Client: My target is a Trm112 family protein from the TACK group of archaea.

Its sequence is: MKYRLLNILACPICKHFPLELYVIERKRYERDVKVEIPACDLYCGFKGKYVKELKEHECIECLKYEVVTGVLYCPNCGRWYPIIDEIPRMLPDNYRSRSEDLNFLKKYRDELPEKIVQEGRPYNLRSE

My starting minibinder, 63 residues long, is: NELKKIKRLYYRIKKLNPKLFIFLVFAAMSINGKDLSEDEFYKAFLKVAEDVMPEEFEKLLNQ

Predicted structure:
Amino acid sequence: MKYRLLNILACPICKHFPLELYVIERKRYERDVKVEIPACDLYCGFKGKYVKELKEHECIECLKYEVVTGVLYCPNCGRWYPIIDEIPRMLPDNYRSRSEDLNFLKKYRDELPEKIVQEGRPYNLRSE
Amino acid sequence: NELKKIKRLYYRIKKLNPKLFIFLVFAAMSINGKDLSEDEFYKAFLKVAEDVMPEEFEKLLNQ
Repeated sequence: MKYRLLNILACPICKHFPLELYVIERKRYERDVKVEIPACDLYCGFKGKYVKELKEHECIECLKYEVVTGVLYCPNCGRWYPIIDEIPRMLPDNYRSRSEDLNFLKKYRDELPEKIVQEGRPYNLRSE
Repeated sequence: NELKKIKRLYYRIKKLNPKLFIFLVFAAMSINGKDLSEDEFYKAFLKVAEDVMPEEFEKLLNQ
């Protein structure tokens, strides 16, 4: 997943924007990046700020990264969405696998905030 | 014509990798947080697929 997807993604359930991004693993790819700066018109996922609040833009460097493993988090409803193998898995609750979600949280517990690990929806490590 | 090309790509991904297809569909539905028209949905799907899988996307476009 590229950081710029944060400019357009809302929570699929409660429609809150922007989502919070927690990066566990990223890879840098050598690419010939040709982009109009700023590449994003609303929210800069790379800096974690609205574009209008930025004094400087790093869009060429930003577009060389892929988030391999991470979490997209909705601060409005508390839902979390894993990024696995560079793909945001933005599934509604009835498409989620409890066992896969809990295994993900157990694996990455030390790299995620407690609000996700212990209180995240639909599944977390506190609720059984 | 352009929409026809997007729909062809959509069904090719659905056939070749059904699990990835489901992830792309739900990510595309997340882009605006609203109900999309059929045309808006296919354009959103194209945008997500290009961003998430650029190398595979380019191969499929050129077939």

What is the site like?

Consultant: It combines hydrophobic target residues, including L5, I8, I87 and L91, with the positively charged K2, R4 and R89. The binder meets them with helix 2, helix 3 and the loop between. All structures and outcomes here are computed, so experiments might show something different.

Client: What does D to L at binder position 51 do?

Consultant: Predicted binding is weaker. D51, in helix 3, forms a salt bridge with the target's R4, rests against K2 and L5, and hydrogen-bonds to K2 through its backbone. The variant has no reliable pose, so the cause is uncertain.

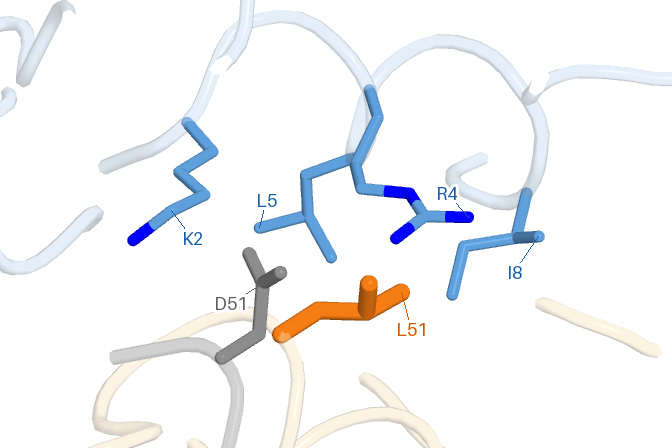
D to L at position 51 near target K2, R4 and L5, with the old side chain gray, the new one orange and target residues blue. Each close-up shows one of several predicted models, with close polar atoms joined by dashes; the text goes by what most predictions agree on, which may be fewer bonds.

Client: And I to F at position 22 with F to Y at position 23?

Consultant: The modelled interaction gets stronger, making this the current lead. In helix 2, I22 only grazes the target's L91, whereas F22 lies against L91 and Y95. Y23 keeps the ring contacts with target I87, R89 and L91 and adds a hydrogen bond to R89. Binder S30 loses touch with target M90. Either mutation, or both, could account for the gain.

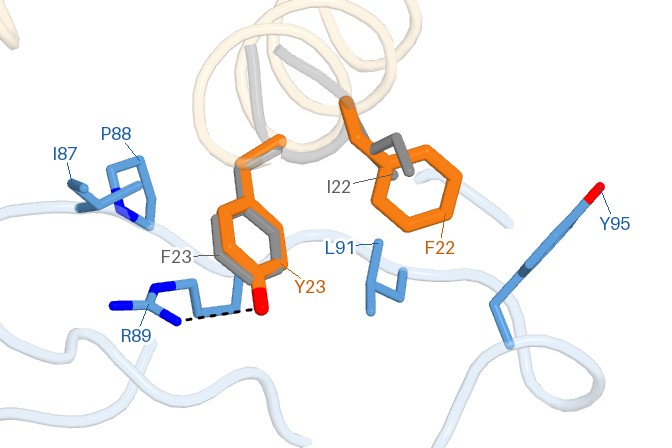
I to F at position 22 and F to Y at position 23, near target I87, R89, L91 and Y95.

Client: What about Y to Q at position 23?

Consultant: Predicted binding is weaker than the current lead's. Glutamine can hydrogen-bond but has no ring to lay across the target's I87, R89 and L91. That may be the cost, though the variant cannot be placed with confidence.

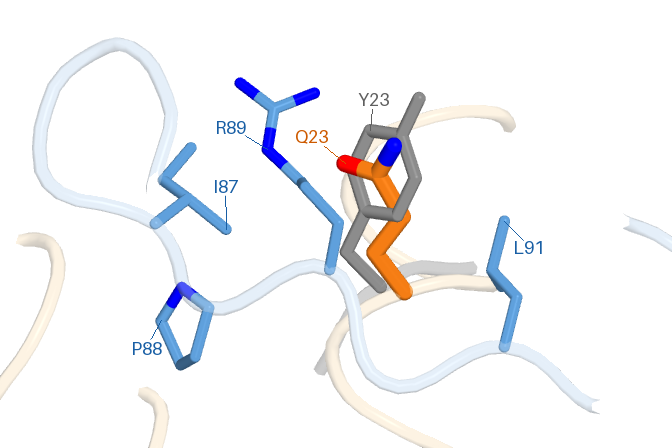
Y to Q at position 23, beside target I87, R89 and L91.

Client: How does S to L at position 30 fare?

Consultant: The modelled interaction gets much weaker. S30, in the loop, makes a backbone-to-backbone hydrogen bond with the target's A10. A bulkier residue might disturb it, but there is no dependable pose to confirm this.

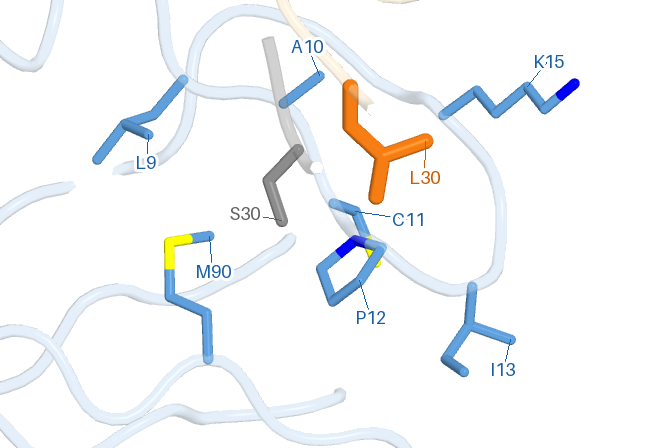
S to L at position 30, near target A10, P12 and M90.

Client: And N to R at position 32?

Consultant: Predicted binding is much stronger, and this becomes the current lead. Like asparagine, arginine at this loop position touches the target's I8 and pairs with its backbone. It also reaches F17 and L42, hydrogen-bonds to the N7 backbone and forms a salt bridge with D41, so both length and charge probably help. Elsewhere, binder S30 regains target M90, and binder D51 pairs with the backbone of target K2.

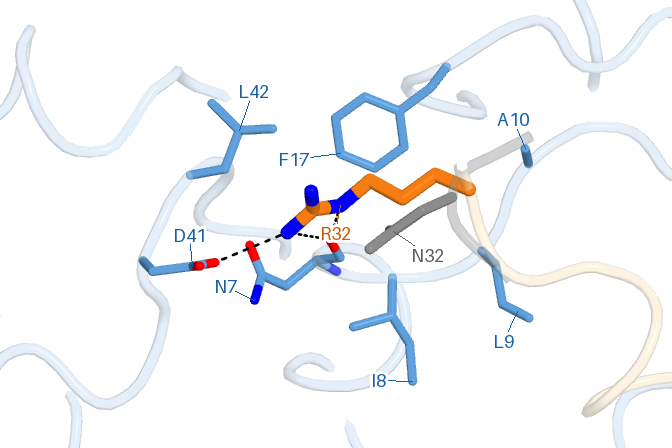
N to R at position 32, among target N7, I8, F17, D41 and L42.

Client: What happens with R to W at position 32?

Consultant: The modelled interaction gets far weaker. Tryptophan keeps the contacts with target I8 but loses N7, F17, D41 and L42, and binder D51 loses its salt bridge. Bulk apparently cannot replace a flexible chain with a charged tip.

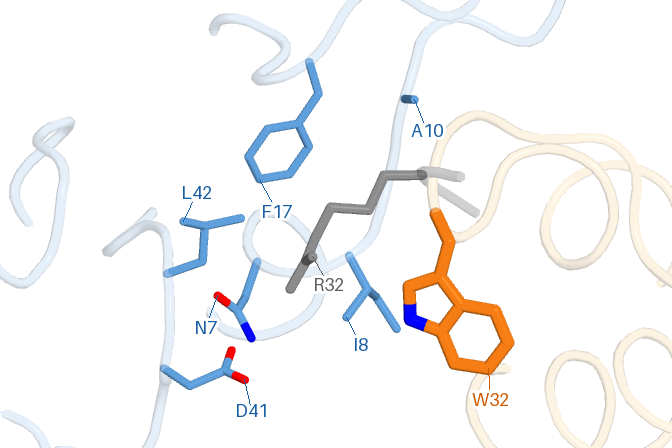
R to W at position 32, near target I8, F17 and D41.

Client: What of F to M at position 26 with V to K at position 52?

Consultant: Together they make predicted binding weaker. In helix 2, M26 keeps the target's L91 and P92 but gives up Y95. In helix 3, K52 keeps target I87 and gains a salt bridge with E86, but loses P88. Binder K47 picks up target I8, while binder D51 loses its backbone pairing. Lost packing may outweigh the gains, but neither mutation can be blamed alone.

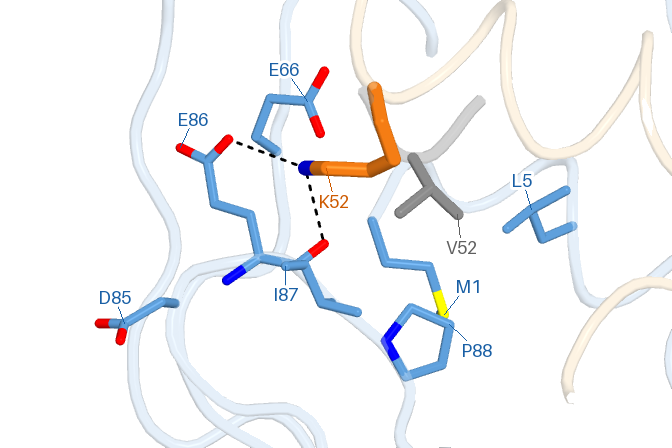
V to K at position 52, beside target E86, I87 and P88.

Client: And P to G at position 54?

Consultant: The modelled interaction gets stronger, so G54 joins the current lead. Proline in this loop has no consistent target contact, and glycine only brushes the target's K2 and E66. The contacts do not explain the gain, though a freer backbone might.

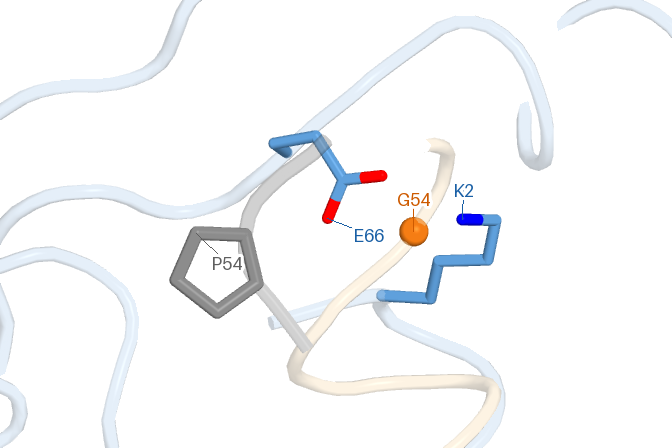
P to G at position 54 near target K2 and E66, with the old binder overlaid on the new pose.

Client: How about V to W at position 52?

Consultant: Predicted binding is much weaker. Tryptophan keeps valine's contacts with target I87 and P88 and adds L5, while binder K19 comes near the similarly charged target R89. The large ring may shift how the binder sits, but the contacts give no clear cause.

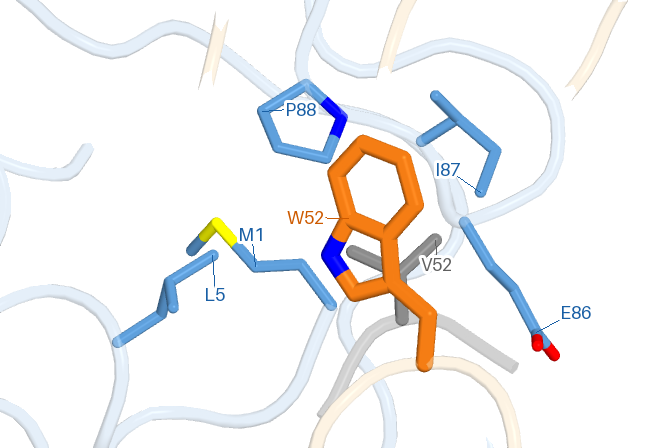
V to W at position 52, near target L5, I87 and P88.

Client: What about F to L at position 22 with I to V at position 31?

Consultant: Predicted binding is about the same, and the current lead stays. L22 lets go of the target's L91 and Y95, while V31, in the loop, still touches target I8. This hints that the F22 contacts are dispensable, although the two mutations could offset each other.

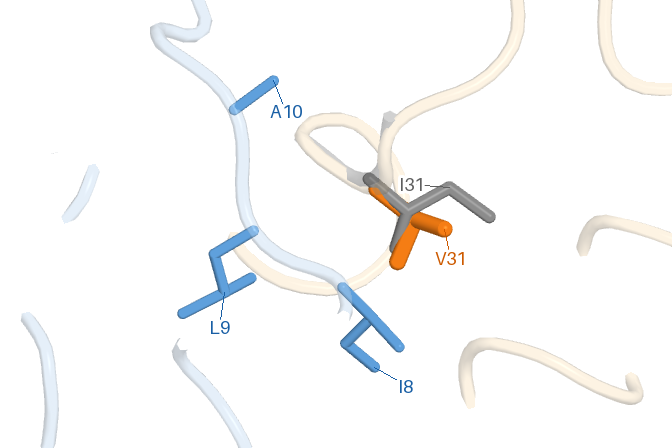
I to V at position 31, beside target I8, L9 and A10.

Client: And R to T at position 32?

Consultant: The modelled interaction gets much weaker. Threonine keeps the backbone bond to target I8 and touches F17, but loses the N7 hydrogen bond, the D41 salt bridge and the packing against I8 and L42. Binder K19 also approaches target R89. As with tryptophan, arginine's reach and charge seem to be missed.

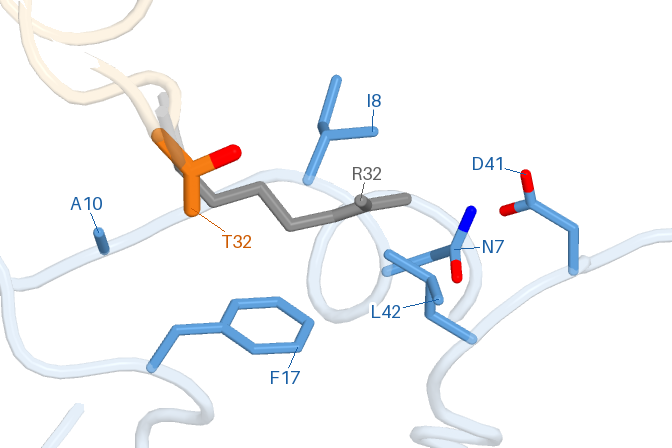
R to T at position 32, near target I8, F17 and D41.

Client: What does Y to K at position 23 give?

Consultant: Weaker predicted binding. Lysine still lies along the target's I87 and R89, but puts a positive charge beside R89 in place of a hydrogen bond. Both it and binder F22 lose target L91. Repulsion and poorer packing plausibly contribute.

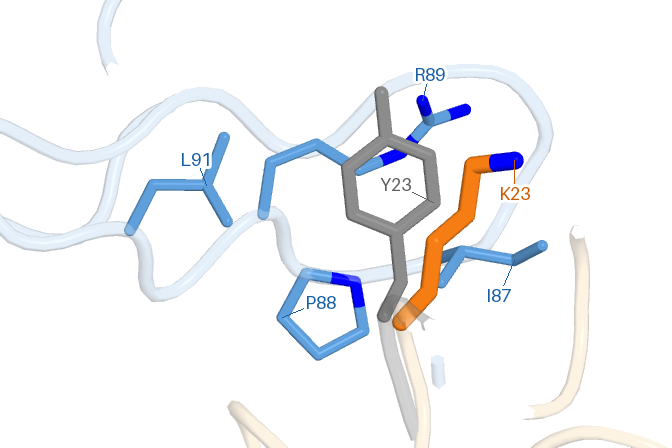
Y to K at position 23, beside target I87, R89 and L91.

Client: And S to L at position 30, now in the current lead?

Consultant: Here the modelled interaction gets weaker. Leucine keeps a contact with target P12 and adds K15, but loses M90 and the backbone bond to A10. New links from binder R32 to target N7 and binder D35 to target K15 apparently do not compensate. Serine's small size may let the backbones meet.

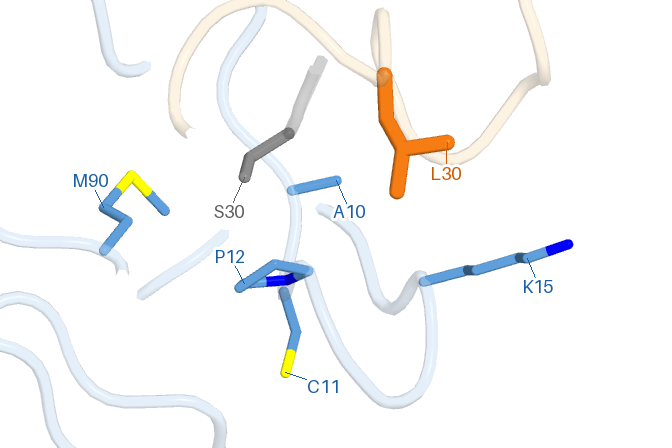
S to L at position 30, near target A10, P12, K15 and M90.

Client: How about Y to W at position 23 with D to T at position 51?

Consultant: Predicted binding is far weaker. W23 loses target L91 and the hydrogen bond to R89. T51 touches target R4 without a salt bridge, and binder V52 comes away from target I87 and P88. Both helices lose contacts, so the mutations' shares cannot be separated.

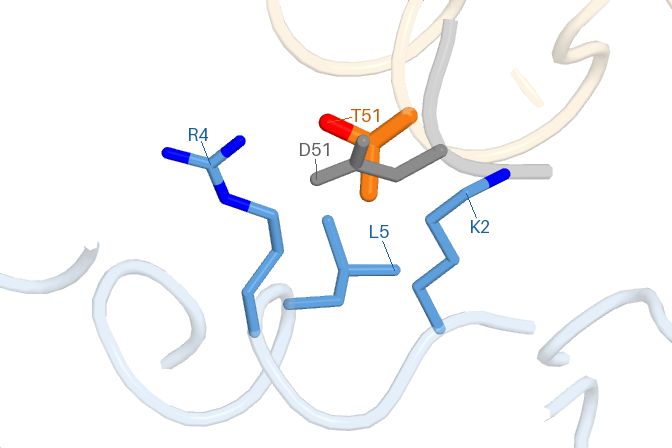
D to T at position 51, beside target K2, R4 and L5.

Client: And D to I at position 51?

Consultant: The modelled interaction is essentially unchanged, so D51 stays. Isoleucine sits against the target's K2, R4 and L5, and its backbone hydrogen-bonds to K2. The salt bridge and binder V52's contacts go, and binder K19 nears target R89. The bridge therefore seems optional, though why leucine fares worse in the starting design is unexplained.

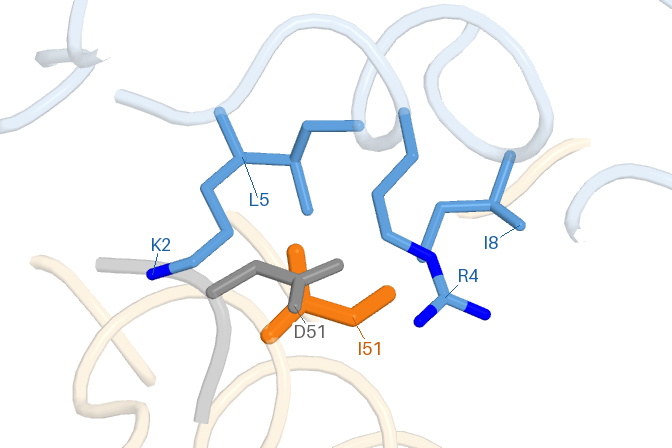
D to I at position 51, near target K2, R4 and L5.

Client: What about A to W at position 27?

Consultant: Predicted binding is much weaker. A27, in helix 2, lightly touches the target's L9, P88 and M90. Tryptophan presses against I87, P88 and M90 and hydrogen-bonds to the P88 backbone. Binder V48 gains target L5, but binder D51 loses its backbone pairing with target K2. The ring may be too large to fit without displacing the binder.

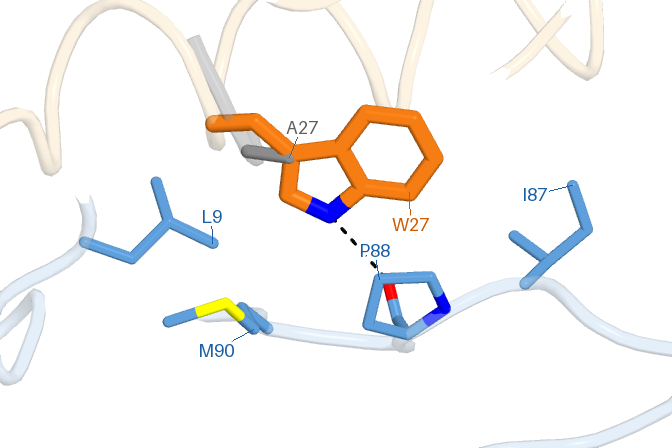
A to W at position 27, among target L9, I87, P88 and M90.

Client: Which design is best overall?

Consultant: The one carrying F22, Y23, R32 and G54, with much stronger predicted binding than the start and a confidently modelled interface.

Its sequence is: NELKKIKRLYYRIKKLNPKLFFYLVFAAMSIRGKDLSEDEFYKAFLKVAEDVMGEEFEKLLNQ

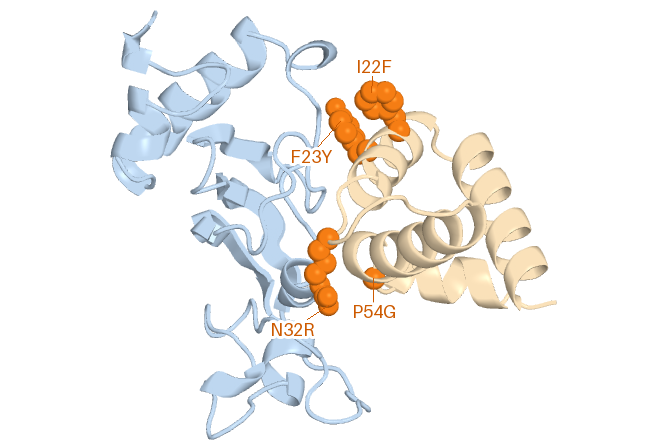
The final complex, with the target pale blue, the binder pale orange and side chains that differ from the start as orange spheres.

Client: So what does this target want from a binder?

Consultant: Most clearly, the predictions favor arginine at binder position 32, reaching the target's D41, F17 and L42, in a loop whose backbone pairs with target I8 and A10. On helix 2 they favor Y23 against target I87, R89 and L91. F26 and F22 cover target L91 and Y95, though neither is varied alone and F22 looks replaceable. Position 51 accepts aspartate or isoleucine beside target K2, R4 and L5, and glycine is preferred to proline at 54.

They also favor keeping A27, S30 and V52 compact. That means avoiding tryptophan at 27 or 52 and leucine at 30, even where these add contacts. Glutamine or lysine at 23, tryptophan or threonine at 32 and leucine at 51 also weaken predicted binding.